We start with a minibinder of 94 residues that lays its second and third helices against a putative metal-binding protein from the Terrabacteria group, or possibly one domain of it.

The target: MQKTINVEGMMCVKCEGRVTKALNALEGVEVIKVSHEENVAVVEAADSVADQTLVDAVVNAGYAAAMA

The starting design: GAIERFERKLEEFPLSDRIKRKIAHFMRVMREVIAKNRDDVKDKEVFANKMKGVIEDYLDYISENEVKLSKDEYRRLKEAMEEALLELLRQILN

Every structure and binding outcome here is a computed prediction, and none has been measured.

On the binder's second helix, His25, Phe26 and Val29 gather around target Met11. Further along, Val33 meets target Tyr63, Lys36 lies against target Glu8 and Ala64, and Asn37 hydrogen bonds to the target's backbone.

On the third helix, Val54 covers target Gly62 and Tyr63, Tyr58 joins the group around target Met11, and Tyr61 rests along target Cys12, Val13 and Lys14. The binder's acidic Asp57, Asp60 and Glu64 face a positive patch formed by target Lys14 and Arg18.

Each variant is made from the best design so far, which we call the baseline.

## Positions 54, 57 and 64

We try alanine in place of Val54, alanine in place of Asp57 and valine in place of Glu64. Val54 covers target Gly62 and Tyr63, while the acids form salt bridges with target Arg18 and Lys14, respectively. Predicted binding drops sharply. The binder finds no reliable placement, plausibly because it gives up packing and charge pairing together.

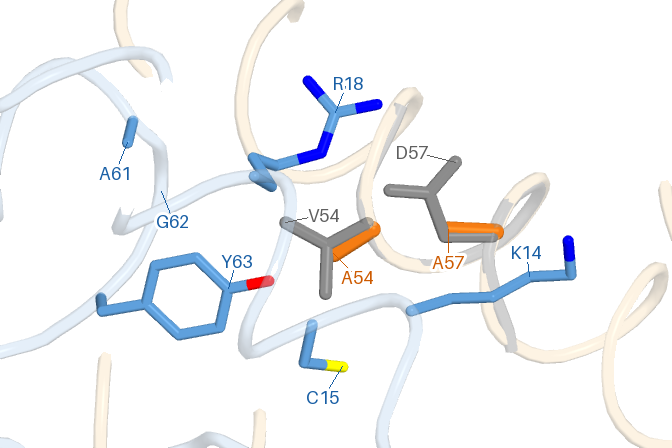
Alanine in place of Val54 and Asp57, overlaid on the earlier pose near target Lys14, Arg18 and Tyr63, with old side chains gray, new ones orange and target residues blue. These views use one predicted model apiece and draw its polar contacts as dashes; only those that persist from model to model count as bonds in the text.

## Position 29

Next comes tyrosine in place of Val29, which nestles against target Gly9 and Met11. What this does, basically, is greatly reduce predicted binding. No convincing complex emerges, which suggests that this spot has no room for an aromatic ring.

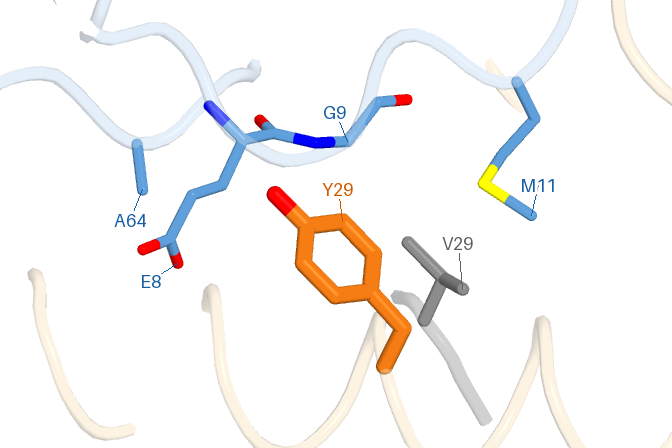
Tyrosine in place of Val29, near target Glu8, Gly9 and Met11.

## Position 47

Here we have threonine in place of Phe47, which only grazes target Val59 and Gly62. So, variant versus baseline: they are predicted to bind about equally, and phenylalanine stays. Threonine makes no lasting contact, so the ring probably contributes little.

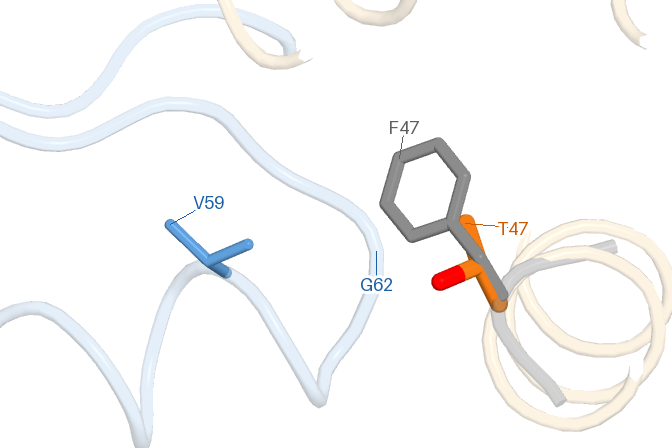
Threonine in place of Phe47, near target Val59 and Gly62.

## Position 40

Now take arginine in place of Asp40, a loop residue with no regular partner on the target. With this edit, the modelled binder appears to hold more tightly, and we have a new baseline. Arg40 forms a salt bridge with target Asp56 and leans on target Val59, while binder Phe47 settles onto target Gly62. Trading a negative charge for a positive one near a target acid is the likely benefit.

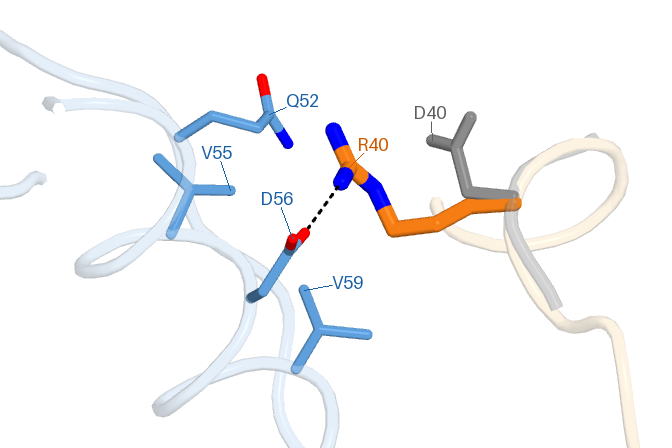
Arginine in place of Asp40, near target Asp56 and Val59.

## Positions 37, 50 and 53

We try isoleucine in place of Asn37, aspartate in place of Lys50 and alanine in place of Gly53. Asn37 touches target Val59 and hydrogen bonds to the backbone of target Tyr63. Lys50 only skims the surface, and the Gly53 backbone hydrogen bonds to target Arg18. Computed binding falls steeply.

Ile37 packs against target Val59 and Ala64, but Asp50 and Ala53 make only glancing contact. Both hydrogen bonds are gone, which may explain the loss, though we cannot blame any one edit.

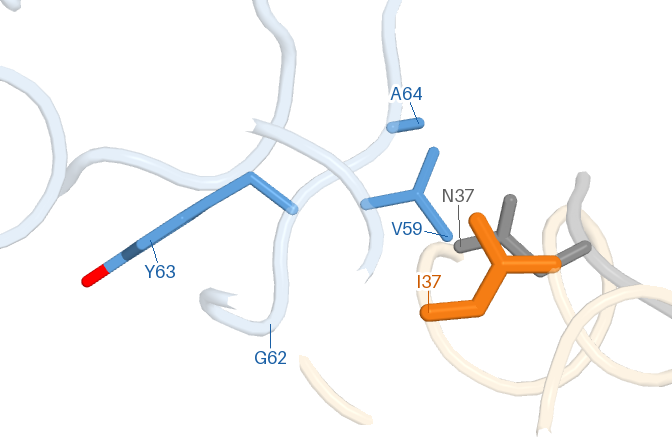
Isoleucine in place of Asn37, near target Val59, Tyr63 and Ala64.

## Position 40 again

Consider lysine in place of Arg40, the partner of target Asp56 and Val59. This leaves predicted binding about where it was, so arginine stays. Lysine merely brushes target Ala65, and binder His25 loses its contact with target Met11. The salt bridge therefore looks dispensable, and the earlier gain may owe more to the change in charge.

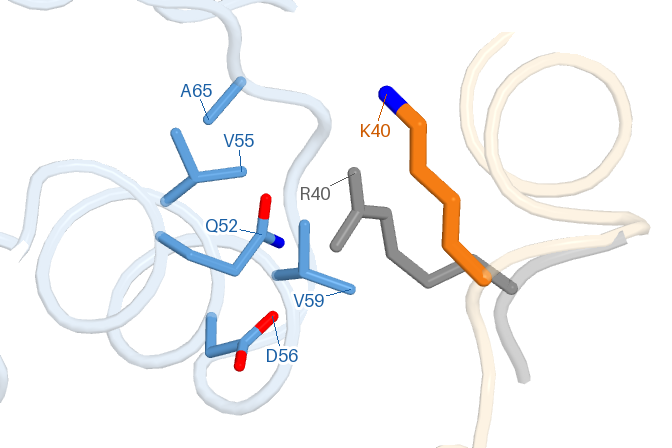
Lysine in place of Arg40, near target Asp56, Val59 and Ala65.

## Position 54

This variant has isoleucine in place of Val54, which in the current baseline rests on target Tyr63. Side by side, the variant is predicted to bind tighter, and we carry it forward. Ile54 covers both Gly62 and Tyr63 of the target. Glycine has no side chain, so the extra carbon may fill space left open above it.

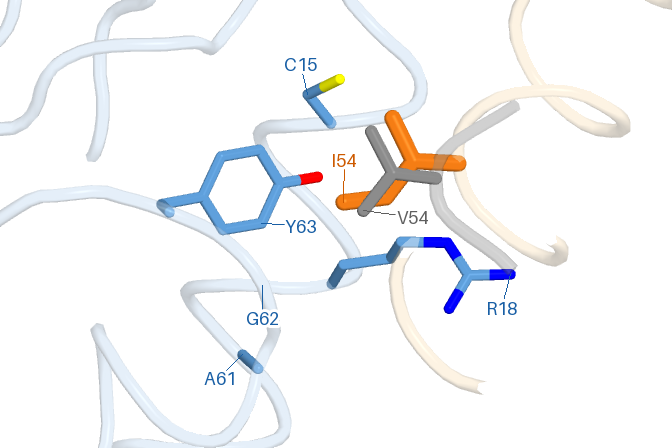
Isoleucine in place of Val54, near target Gly62 and Tyr63.

## Positions 29, 33 and 37

Now we have alanine in place of Val29, isoleucine in place of Val33 and alanine in place of Asn37. Between them, the old residues touch target Gly9, Met11, Val59 and Tyr63. With these edits, the binder appears to hold far less tightly in the prediction. Its position becomes uncertain, perhaps because the alanines remove packing and a hydrogen bond, though crowding by isoleucine could also contribute.

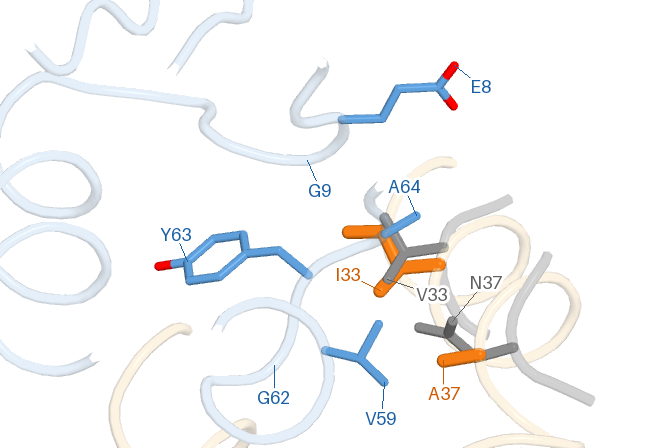
Isoleucine in place of Val33 and alanine in place of Asn37, near target Val59, Tyr63 and Ala64.

## Position 47 again

We try leucine in place of Phe47, whose ring now rests on target Gly62. Modelled binding holds roughly steady, and the baseline stands. Leucine only skims target Val59 and Gly62, another sign that close packing here is optional.

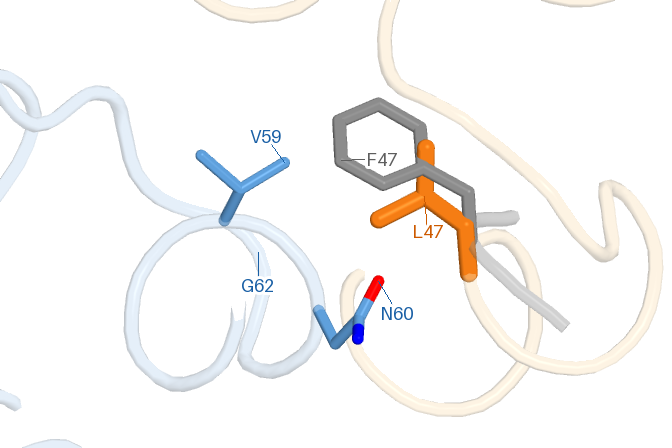
Leucine in place of Phe47, near target Val59, Asn60 and Gly62.

## Positions 32, 46 and 47

This variant combines arginine in place of Glu32, glutamate in place of Val46 and histidine in place of Phe47. Of the old residues, only Phe47 has a consistent contact, with target Gly62. What the combination does is boost predicted binding, and all three edits enter the baseline.

Arg32 lies against target Glu8 and forms a salt bridge with it. Glu46 has no stable partner, and His47 lightly touches target Val59, Asn60 and Gly62. Reversing the charge near target Glu8 is an appealing explanation, but the edits arrive together, so none can take the credit.

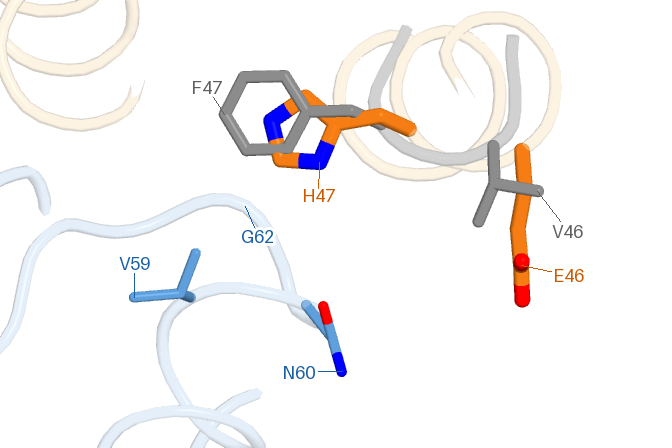
Histidine in place of Phe47 and glutamate in place of Val46, with target Val59, Asn60 and Gly62.

## Position 54 again

Next is leucine in place of Ile54, which covers target Gly62 and Tyr63. So, variant versus baseline: the variant is predicted to bind more weakly. Leucine keeps both contacts and even reaches target Arg18, so lost contacts are not the explanation. These side chains are the same size, and isoleucine's branch near the backbone probably fits better.

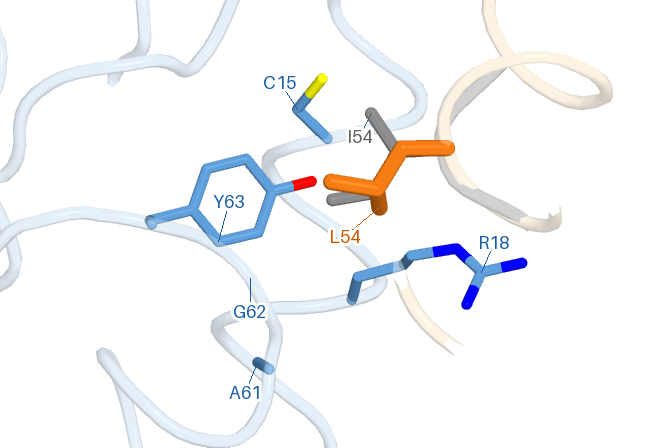
Leucine in place of Ile54, near target Arg18, Gly62 and Tyr63.

## Position 36

Take methionine in place of Lys36, which lies along target Glu8 and Ala64 and now forms a salt bridge with that glutamate. With methionine, the modelled binder appears to hold about as tightly, and lysine stays. Met36 keeps the packing without the charge. A long side chain may be enough here, with binder Arg32 available to pair with the acid.

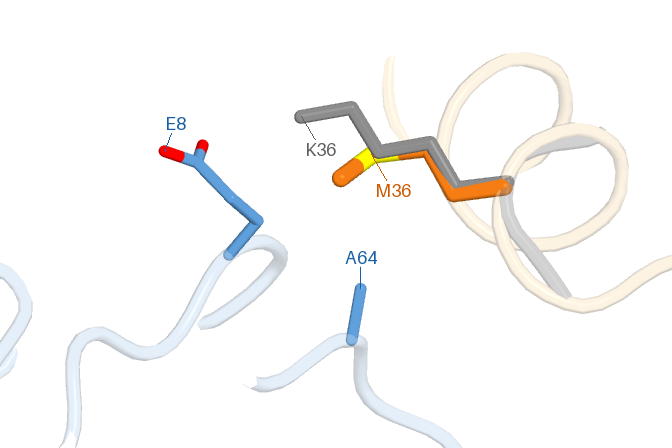
Methionine in place of Lys36, near target Glu8 and Ala64.

## Position 32

We try histidine in place of Arg32, the other salt bridge partner of target Glu8. Predicted binding hardly moves, so we keep arginine. Histidine hydrogen bonds to that glutamate, while binder Lys36 stops packing against it. A polar partner seems to serve about as well as a fully charged one.

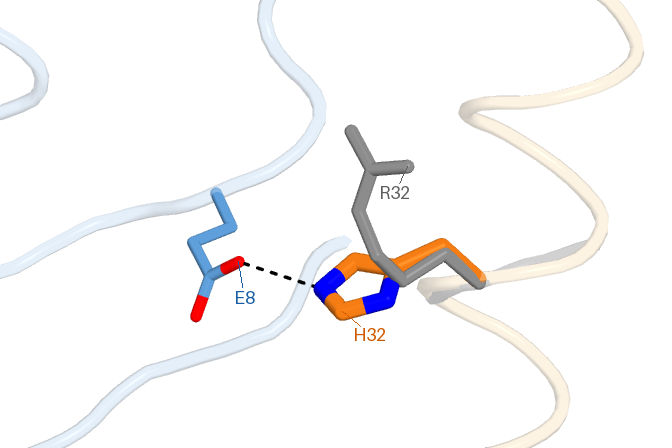
Histidine in place of Arg32, near target Glu8.

## Position 33

Here is glutamine in place of Val33, which now sits among target Glu8, Tyr63 and Ala64. The effect is a large cut in predicted binding. Yet glutamine still touches target Tyr63 and adds a hydrogen bond to the backbone of target Gly62. That bond probably cannot repay the lost packing and the cost of pulling an amide out of water.

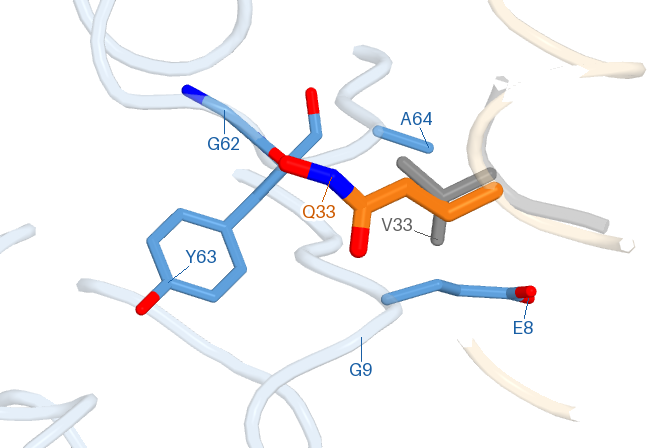
Glutamine in place of Val33, near target Glu8, Gly62, Tyr63 and Ala64.

## Positions 36, 47 and 57

Now come histidine in place of Lys36, valine in place of His47 and tyrosine in place of Asp57. Lys36 meets target Glu8 and Ala64, His47 hardly reaches the target, and Asp57 lies against target Lys14 while pairing with target Arg18. Against the baseline, this variant is expected to bind far more weakly. There is no dependable structure to interpret. Losing the acid is a reasonable suspect, though this variant cannot separate the edits.

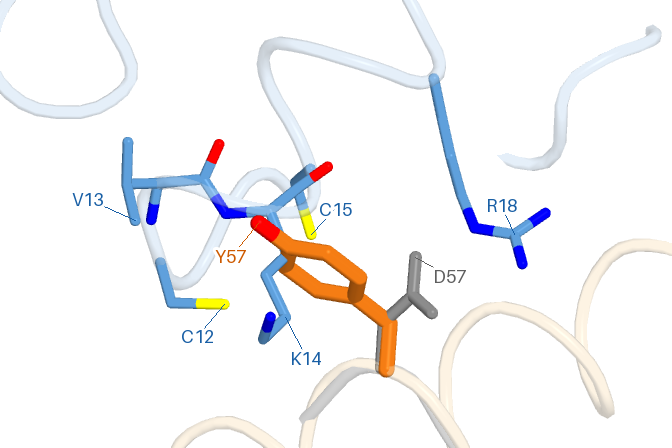
Tyrosine in place of Asp57, overlaid on the earlier pose near target Lys14 and Arg18.

## Positions 33, 36 and 53

This time we have leucine in place of Val33, arginine in place of Lys36 and threonine in place of Gly53. Val33 and Lys36 share target Glu8 and Ala64, Val33 also meets target Tyr63, and Gly53 bonds to target Arg18. With these edits, the computed grip appears much weaker.

Leu33 touches target Gly9, Tyr63 and Ala64, and Arg36 keeps the salt bridge. Thr53 presses on target Arg18 without the backbone hydrogen bond, while binder His25 and Tyr61 lose their packing against target Met11 and Lys14, respectively. The added bulk may be nudging both helices out of position.

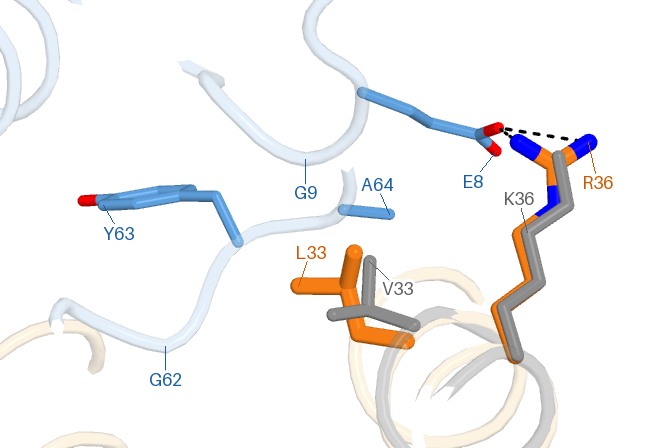
Leucine in place of Val33 and arginine in place of Lys36, near target Glu8, Gly9, Tyr63 and Ala64.

## Positions 46, 47 and 54

We try valine in place of Glu46, phenylalanine in place of His47 and valine in place of Ile54, all returns to starting residues. Of those replaced, only Ile54 makes firm contact, with target Gly62 and Tyr63. Predicted binding drops a long way. Val54 still touches both partners, Phe47 regains target Gly62, and binder Val29 regains target Gly9, so the contacts do not explain the loss.

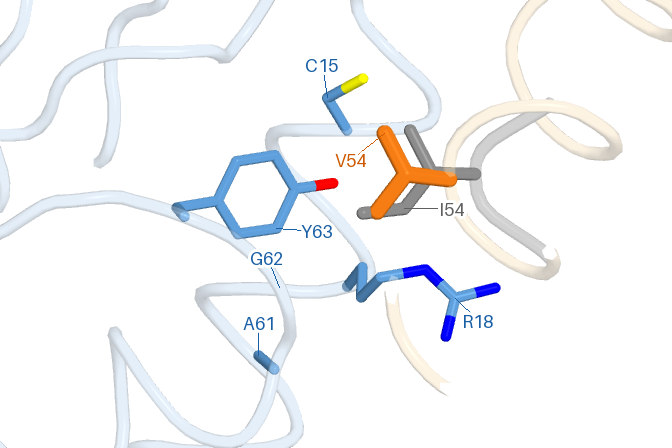
Valine in place of Ile54, near target Arg18, Gly62 and Tyr63.

## Position 54 on its own

Now take just valine in place of Ile54, over target Gly62 and Tyr63. What this does is reduce predicted binding. Valine keeps only target Tyr63, and binder Tyr61 slips off target Lys14, although binder Val29 picks up target Gly9. The smaller side chain probably fills the site less well. The loss is milder than in the previous variant, hinting that position 46, position 47 or both also matter.

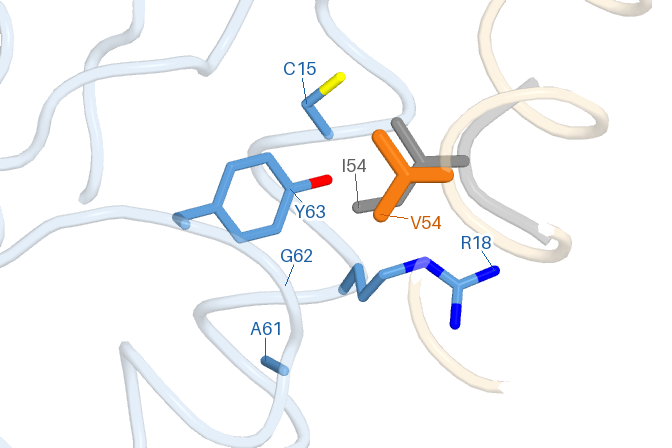
Valine in place of Ile54, with target Ala61, Gly62 and Tyr63.

## Position 57

Consider arginine in place of Asp57, which touches target Lys14 and forms a salt bridge with target Arg18. So, variant versus baseline: the variant is predicted to bind far more weakly. It has no well-defined place on the target, most likely because a positive side chain now faces two positive neighbors.

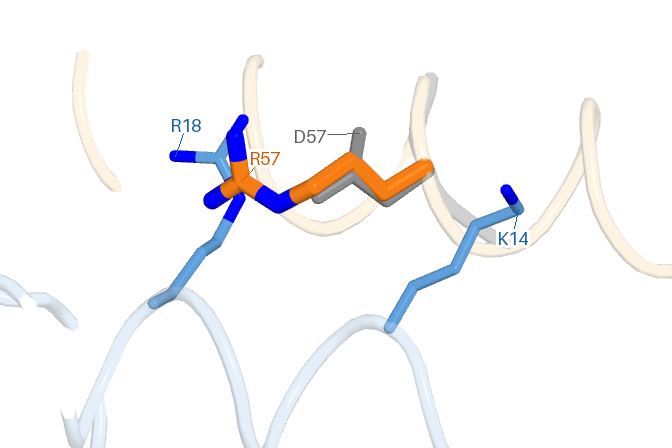
Arginine in place of Asp57, overlaid on the earlier pose near target Lys14 and Arg18.

## The resulting design

The best design carries arginine in place of Glu32, arginine in place of Asp40, glutamate in place of Val46, histidine in place of Phe47 and isoleucine in place of Val54. It is predicted to bind far better than the starting design, with a confidently modelled interface.

Its sequence: GAIERFERKLEEFPLSDRIKRKIAHFMRVMRRVIAKNRDRVKDKEEHANKMKGIIEDYLDYISENEVKLSKDEYRRLKEAMEEALLELLRQILN

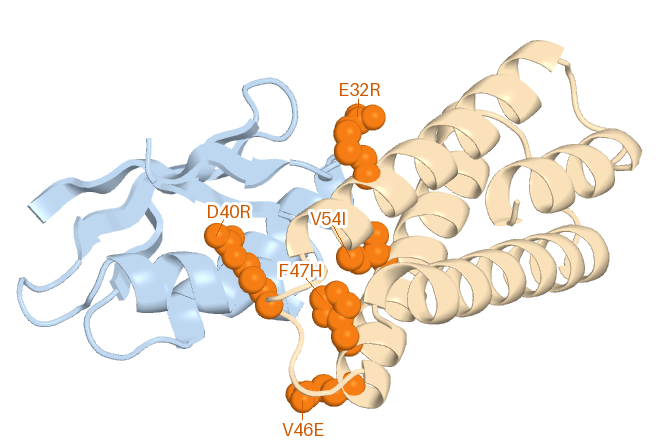
The whole final complex, with the target pale blue, the binder pale orange and the side chains that differ from the start as orange spheres.

So what does this target want? The predictions favor a closely fitted, largely hydrophobic center. Binder His25, Phe26, Val29 and Tyr58 surround target Met11, and binder Tyr61 covers target Cys12 through Lys14. Around target Tyr63, they favor compact valine at binder position 33, and isoleucine over valine or leucine at 54. They also favor designs that keep the hydrogen bonds of binder Asn37 and Gly53, though neither residue is ever edited alone.

Around that center, the predictions favor complementary charge. Binder acids at 57, 60 and 64 face the target's Lys14 and Arg18 patch, with the clearest evidence for Asp57. Near the target's acids there is more freedom: the binder can use arginine or lysine at 40, arginine or histidine at 32, and lysine or methionine at 36. Arg40 is not among the final complex's firm contacts, which fits a general effect of charge. Binder position 47 tolerates several side chains.

What the predictions disfavor in the binder is a large ring at 29, a longer polar side chain at 33 and positive charge at 57. Any added bulk at 53 deserves caution too.